Designing a nanobody against a GFA family protein

The target is a GFA family protein from Gammaproteobacteria: MESQHAQGRCLCGAVRFTLRGALPAIYQCHCSECRKITGSAHNASCIVPTDGFTWVQGEDSVTSYVHDSGYRSHFCSRCGSPAPNLMRNGQYFWVPAGALDDTGGMKVKAHLCVSSRASWEATAADGRQFDDVPPFDELISILGDSR

The starting nanobody, numbered sequentially along its chain: EVQLLESGGGLVQAGDSLRLSCAASGRTFLIEAVGWFRQAPGKEREFVAAIGRYRSSPYYADSVKGRFTISRDNAKNTVYLQMNSLKPEDTAIYYCAASLIFSAALVRRADAYDYWGQGTQVTVSS

In silico complex, binder last:
């Protein structure tokens, strides 16, 4: 295959993007900030190289917020859906996994901050388990392994 | 805490250009948006321009579109306002402000900004 594309969007459609290349792996972060931002048990996320990410529309429709802790959130200004953002000096995009249309082959490879897991969440059976956040290079290696 | 320091103001003639600088220091990771506002004597503070973090589209007041350009140097934690074709109506104290939020709905509102500089005077004579 010359290339693969995944498509993603917010709920209302104002924010749309594509990913080129191999399908990304997923990690889930169970920290309390991720739970508050998502209103859920974890934040399910992908990290992709910037040259594999393209805004189709709605980059200007993304609101960003930084908490005093340094935690950042990005979301569609119209509907509130989590939205992609640049990270690591523009080398990577963070992508909410739930924003991707069904791509079938994606797998969870890591769980971060499991020591902060919500008491009502069932124990995950897949992926690596970390009590907190591993070094970025280690996370990227895990997410890129056996795609 | 974030500190903002404006520089580059002065007295110029109509048609001239100036470049304002806003240098940020302290906990600069708290900055999602930087805006420029101005206040003429006897008037309310008004929005001029704003920019977010990486690769964001800038925002401008209609009165300055095409004449002013906002830009950002992340390595220096500095935002610039290039002001071309200045008019006497541009005379004001120019303030740099920073916000924890970058949003199309909020960038023009002074009350959405959390940190403010001391201001720099721009005077444009006819």
């Amino acid at each position: 295959m010359e290339s693969q594309h995944a498509q993603g969007r917010c709920l209302c459609g104002a924010v749309r993007f594509t990913l080129r290349g191999a399908l990304p792996a997923i990690y889930q972060c169970h920290c309390s900030e991720c739970r508050k931002i998502t209103g859920s048990a974890h934040n399910a996320s992908c990290i992709v190289p910037t040259d594999g990410f393209t805004w189709v529309q709605g980059e200007d429709s993304v609101t960003s917020y930084v908490h005093d802790s340094g935690y950042r959130s990005h979301f569609c200004s119209r509907c509130g859906s989590p939205a992609p953002n640049l990270m690591r000096n523009g080398q990577y995009f963070w992508v909410p996994a739930g924003a991707l249309d069904d791509t079938g082959g994606m797998k969870v490879k890591a769980h971060l901050c499991v020591s902060s897991r919500a008491s009502w969440e069932a124990t995950a059976a897949d992926g690596r388990q970390f009590d907190d956040v591993p070094p970025f290079d280690e996370l990227i290696s895990i997410l890129g392994d056996s795609r | 805490e974030v500190q903002l320091l404006e520089s580059g103001g002065g007295l110029v003639q109509a048609g001239d250009s100036l470049r304002l600088s806003c240098a940020a220091s302290g906990r600069t990771f708290l900055i999602e948006a930087v805006g420029w506002f101005r206040q003429a004597p006897g008037k309310e503070r008004e929005f001029v321009a704003a920019i977010g973090r990486y690769r964001s589209s800038p925002y401008y007041a209609d009165s300055v579109k095409g004449r002013f350009t906002i830009s950002r140097d992340n390595a220096k934690n500095t935002v610039y306002l290039q002001m071309n074709s200045l008019k006497p109506e541009d005379t004001a104290i120019y303030y740099c402000a920073a916000s924890l939020i970058f949003s199309a709905a909020l960038v023009r509102r002074a009350d959405a900004y959390d940190y403010w500089g001391q201001g720099t005077q721009v005077t444009v004579s006819s």

All structures and outcomes are computed, with effects judged by comparing predicted interfaces rather than by measurement.

Problem. The starting design is the first reference. Binder L30 in CDR1 rests on target D68, while L100 in CDR3 lies against target Y65 and V66, pairing backbones with V66. What is the predicted binding consequence of L30F with L100F?

Solution. Decline, and a large one. The model cannot place this variant reliably. The larger rings may crowd the interface, but neither change can be singled out.

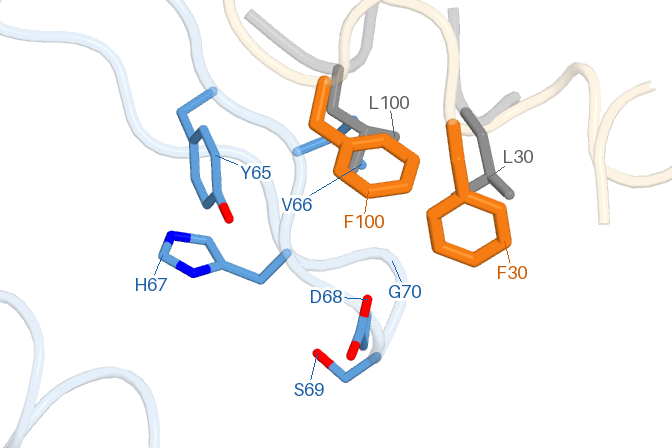
L30F and L100F near target Y65, V66 and D68, with old side chains gray, new ones orange and target residues blue. Only one of the repeated predictions is pictured each time, with dashes for its possible hydrogen bonds; the text follows the consensus of the predictions, so the two can differ.

Problem. Binder E32 in CDR1 lies along target S64 to V66, hydrogen bonding to S64 and forming a salt bridge with R72. Binder S103 in CDR3 hydrogen bonds to target T63. How does the E32L, S103T variant compare with the reference?

Solution. It is predicted to bind far more weakly, with no dependable pose. Threonine keeps a hydroxyl, whereas leucine cannot pair with target R72, making E32L the likelier cause.

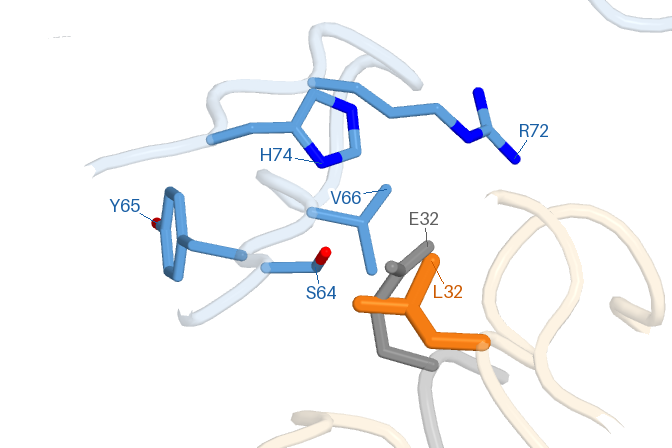
E32L beside target S64, V66 and R72.

Problem. Binder Y59 in CDR2 only grazes target D60, and S103 hydrogen bonds to target T63. What impact do Y59H and S103D have on binding strength?

Solution. Predicted strength increases, and this variant becomes the reference. H59 hydrogen bonds to target D60, while D103 keeps the bond to T63. Binder R55 gains hydrogen bonds to target S64 and the V62 backbone, though L100 leaves Y65. The added polar pairing probably explains the gain, which belongs to the changes jointly.

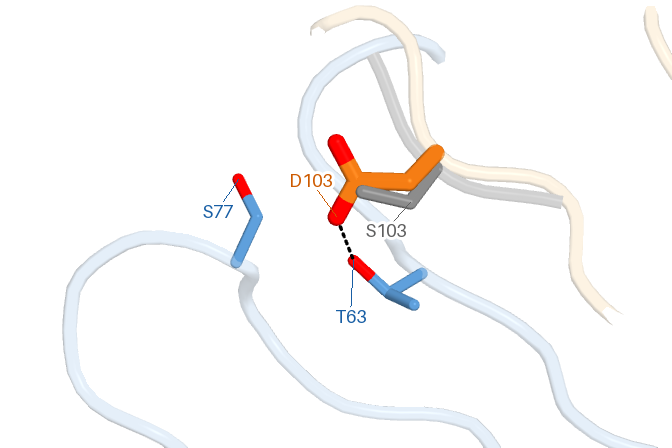
S103D beside target T63 and S77.

Problem. Binder Y54 in CDR2 leans on target L86, and L100 sits against target V66. What is predicted for binding with Y54V and L100Q?

Solution. Decline, by a wide margin. No convincing pose emerges. Valine may be too short to reach target L86, though glutamine's part cannot be separated.

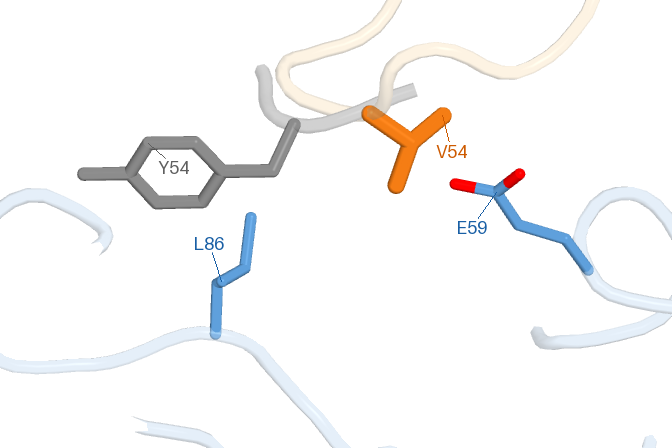
Y54V near target E59 and L86, with the variant laid onto the earlier design's pose.

Problem. In CDR3, binder L100 and F102 make backbone hydrogen bonds with target V66 and S64, respectively. How does the L100R, F102W variant compare with the reference?

Solution. It is predicted to bind more tightly and becomes the reference. The backbone bonds survive, and R100 lies against target Y65 and forms a salt bridge with D68. Binder Y54 gains contact with target R72, and I101 with T63. In exchange, binder R27 loses its salt bridge to D68, F29 its hydrogen bond to R72, and E32 its hydrogen bond to S64. Arginine plausibly suits a site with both a ring and an acid, though W102 may also contribute.

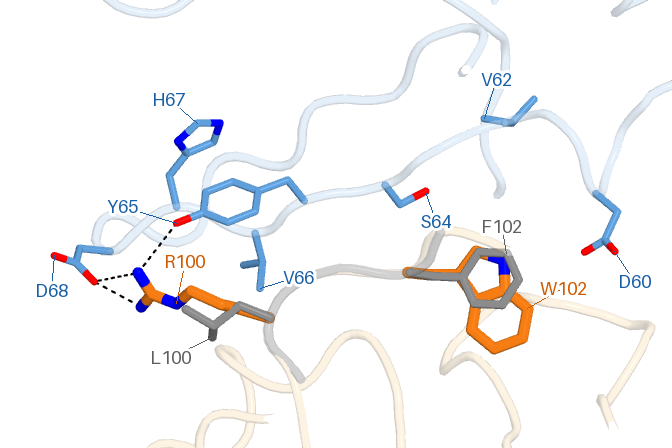
L100R and F102W along target S64, Y65, V66 and D68.

Problem. Binder F29 in CDR1 covers target G70, S57 in CDR2 has no lasting contact, and I101 in CDR3 nestles against target T63 and Y65. What impact do F29T, S57R and I101T have?

Solution. Predicted binding strength decreases. R57 forms a salt bridge with target D60 and the T29 backbone bonds to target R72, but T101 only skims the surface. Binder R55 loses its bonds to target V62 and S64, and binder R53 approaches the similarly charged target R72. These costs seem to outweigh the gains.

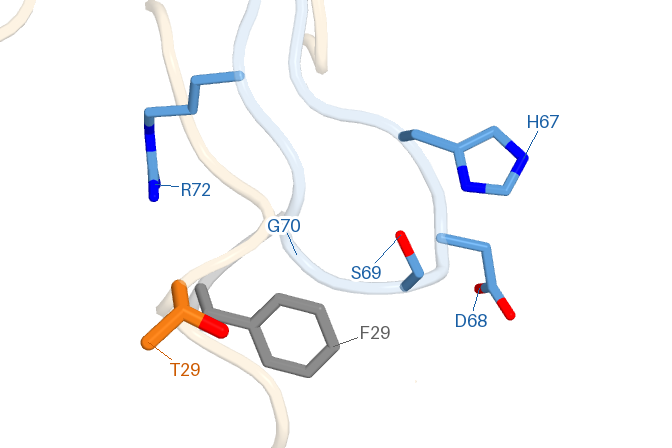
F29T near target G70 and R72.

Problem. Neither binder S57 nor A105 in CDR3 touches the target consistently. What is the predicted binding consequence of S57R with A105R?

Solution. None, or nearly so, and the reference stays. R57 pairs with target D60, while R105 merely brushes target S77. Binder H59 loses its bond to D60 and S56 its bond to target E59, so the salt bridge may just replace existing interactions.

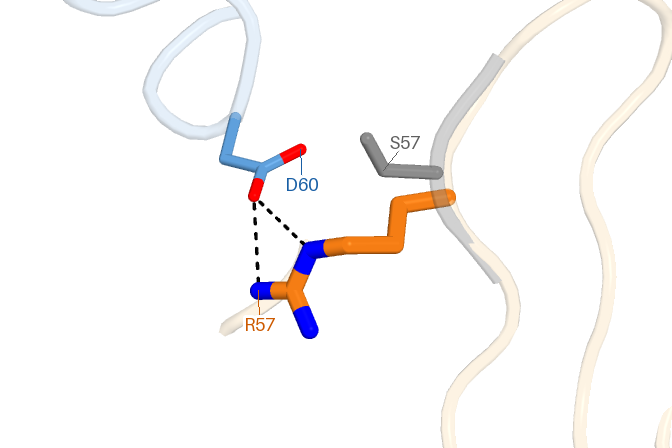
S57R beside target D60.

Problem. Binder F29 rests on target G70, and I101 on target T63 and Y65. How does the variant with only F29T and I101T compare with the reference?

Solution. It is predicted to bind more weakly. Again the T29 backbone bonds to target R72, T101 makes little contact, and binder Y54 leaves R72. The decline does not require S57R, and may reflect lost nonpolar contact.

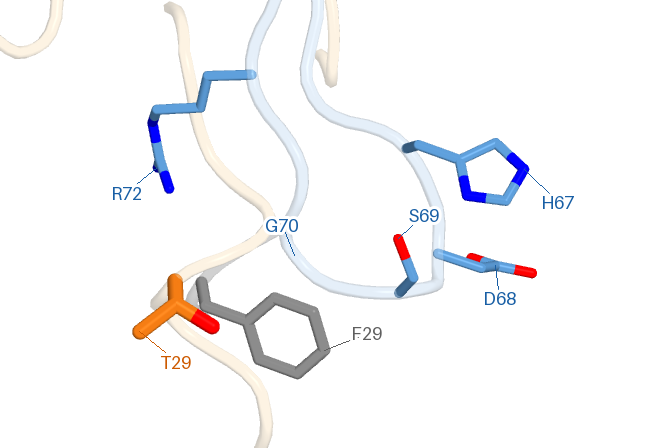
F29T near target D68, G70 and R72.

Problem. Binder S57 has no regular partner, and I101 contacts target T63 and Y65. What impact do S57R and I101T have?

Solution. Predicted binding strength is essentially unaffected, so the reference stays. R57 bridges to target D60, T101 hardly touches, and binder Y54 slips off target R72 and L86. Adding F29T to this pair gave a decline, suggesting that threonine at 29 is costly in this setting.

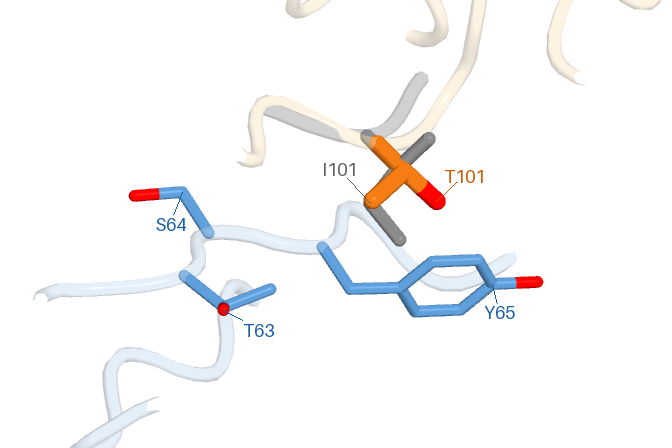
I101T beside target T63, S64 and Y65.

Problem. Binder R100 contacts target Y65, V66 and D68, and D103 hydrogen bonds to target T63. What is predicted for binding with R100F and D103Q?

Solution. Decline, a steep one. F100 keeps the Y65 contact and V66 backbone bond, but the D68 salt bridge passes to binder R27. Q103 loses the bond to T63, and binder R55 loses its bonds to target V62 and S64. Glutamine may be too long for this spot, although the charge at 100 is also gone.

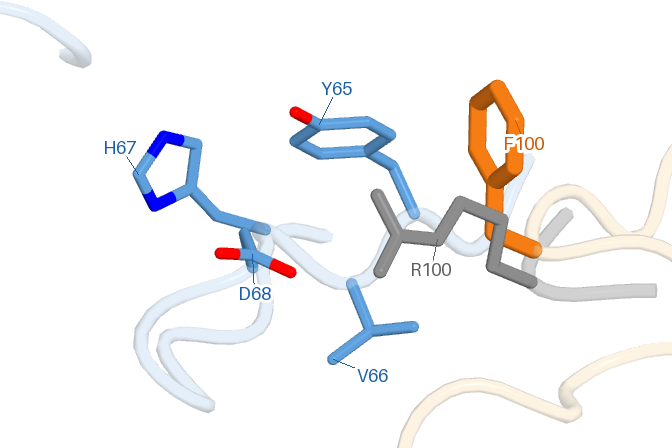
R100F beside target Y65, V66 and D68.

Problem. Binder E32 touches target S64 and V66 and pairs with R72, while binder R100 pairs with target D68. How does the E32F, R100L variant compare with the reference?

Solution. It is predicted to bind much more weakly, and its placement is uncertain. Neither new side chain can form a salt bridge. Earlier references accommodated L100, so suspicion falls mainly on the nonpolar replacement for E32.

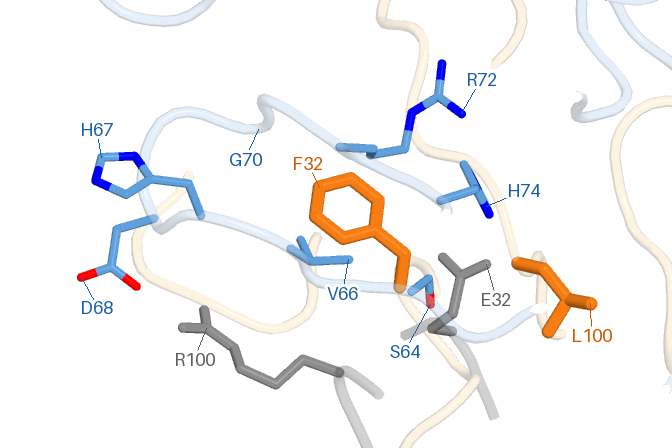
E32F and R100L near target V66, D68 and R72.

Problem. Binder L30 lightly touches target V66, H67 and D68, and W102 pairs backbones with target S64. What impact do L30E and W102D have?

Solution. Predicted binding strength decreases sharply. D102 keeps the backbone bond and E30 just grazes V66, but binder Y54, R55 and H59 lose contacts with target L86, S64 and D60, respectively. The new acids may be repelled by target D68 and D60, and removing tryptophan could unsettle the loop.

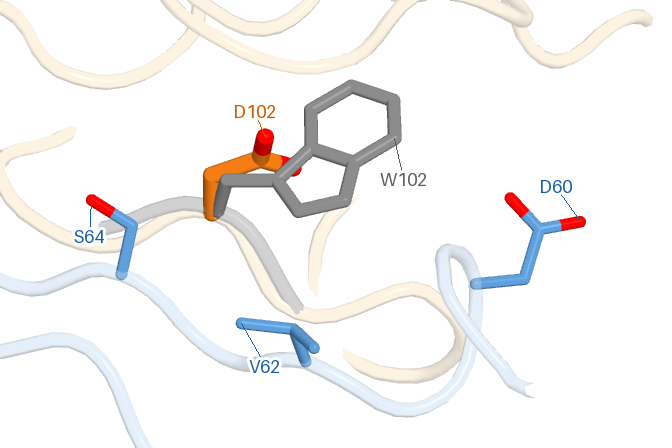
W102D near target D60, V62 and S64.

Problem. Binder I101 lies against target T63 and Y65, and A104 in CDR3 skims target D60. What is the predicted binding consequence of I101L with A104F?

Solution. Decline. L101 holds Y65 but not T63, and F104 settles against target S77. Binder R55 loses its bonds to target V62 and S64, perhaps because the reshaped CDR3 displaces CDR2.

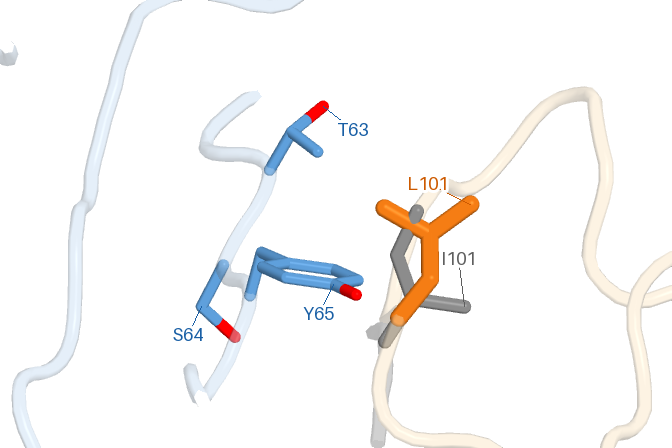
I101L beside target T63 and Y65.

Problem. Binder R27 in CDR1 hydrogen bonds to the target D68 backbone, Y54 rests on target R72 and L86, and S56 in CDR2 hydrogen bonds to target E59. How does the R27H, Y54G, S56K variant compare with the reference?

Solution. It is predicted to bind more weakly. H27 and G54 make no lasting contact, probably for lack of reach. K56 bonds to the target V62 backbone, but binder R55 loses its bonds there and to S64, and H59 releases target D60.

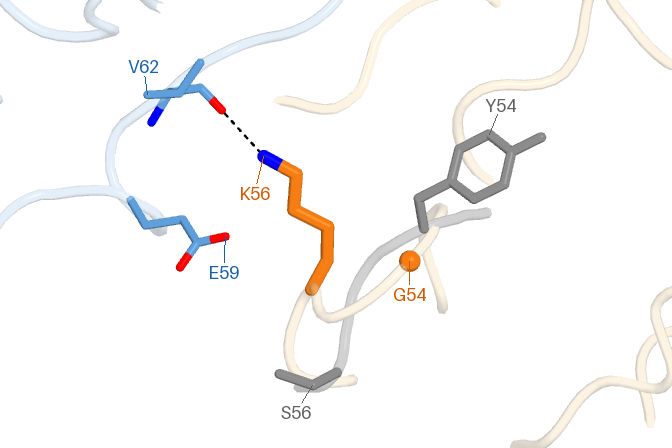
S56K and Y54G near target E59 and V62, with the old binder laid onto the new pose.

Problem. Binder R100 pairs with target D68, and I101 touches target T63 and Y65. What impact do R100F and I101R have?

Solution. Predicted binding strength decreases. F100 again keeps its Y65 and V66 contacts while binder R27 takes over the D68 salt bridge. R101 holds T63 but not Y65, so arginine seems not to serve equally well one position along. The milder decline hints that D103Q added to the earlier loss with R100F.

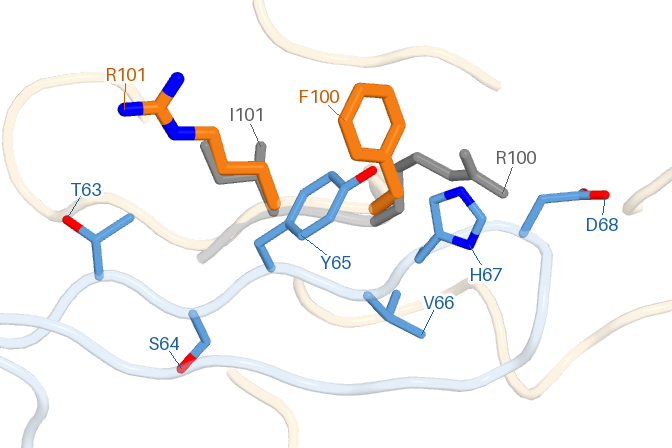
R100F and I101R along target T63, Y65, V66 and D68.

Problem. Binder F29 covers target G70, while R53 in CDR2 and A105 lack steady partners. What is predicted for binding with F29T, R53W and A105R?

Solution. Improvement, and this variant becomes the reference. T29 now lies against target R88 and bonds to it through its own backbone. Binder Y54 also reaches R88, L30 meets target D68, and R55 meets target E59, though I101 leaves Y65. W53 has no consistent contact, and R105 only brushes target T63 and S77. Removing R53, which often approached target R72, may relieve repulsion and let T29 sit differently than before, but no change is isolated.

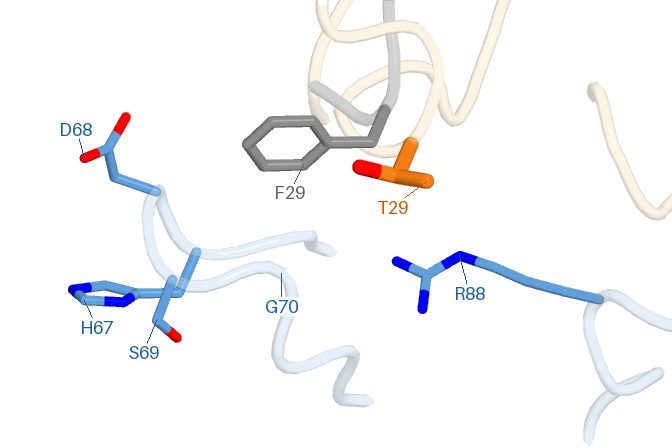
F29T near target G70 and R88.

This variant is the best overall, carrying F29T, R53W, Y59H, L100R, F102W, S103D and A105R. Its modelled interface is confident, and it is predicted to bind far better than the start: EVQLLESGGGLVQAGDSLRLSCAASGRTTLIEAVGWFRQAPGKEREFVAAIGWYRSSPHYADSVKGRFTISRDNAKNTVYLQMNSLKPEDTAIYYCAASRIWDARLVRRADAYDYWGQGTQVTVSS

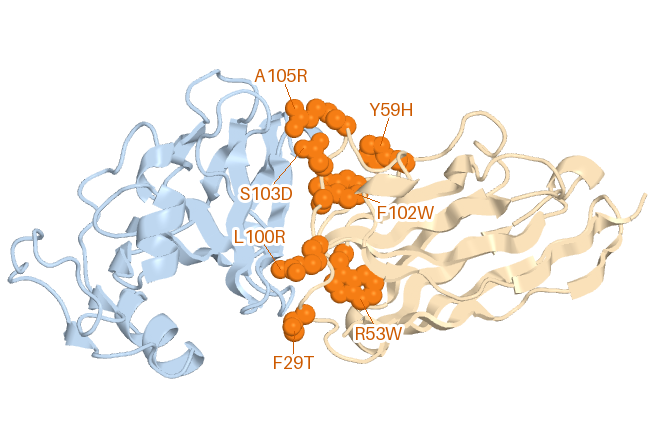
The whole final complex, with the target pale blue, the binder pale orange and side chains that differ from the start as orange spheres.

The predictions favor a binder that follows the target's V62 to H67 strand, with positions 100 and 102 pairing backbones with V66 and S64. The preferred side chains there are arginine and tryptophan, with isoleucine between them and a short hydrogen-bonding residue at 103 for target T63. In the final model, binder R100 lies against target V66 and D68, while R27 supplies the salt bridge to D68.

They also favor binder E32 opposite target R72, and Y54 spanning target R72, L86 and R88. Binder R55, S56 and H59 provide hydrogen bond donors for target E59, D60, V62 and S64. Threonine at 29 is favored only in combination with W53 and R105.

Judging from changes made in groups, the predictions discourage nonpolar residues at 32, small ones at 54, phenylalanine at 100, and acids at 30 and 102. An extra salt bridge from 57 brings no evident gain, so a new contact seems worthwhile only when it adds more than it displaces.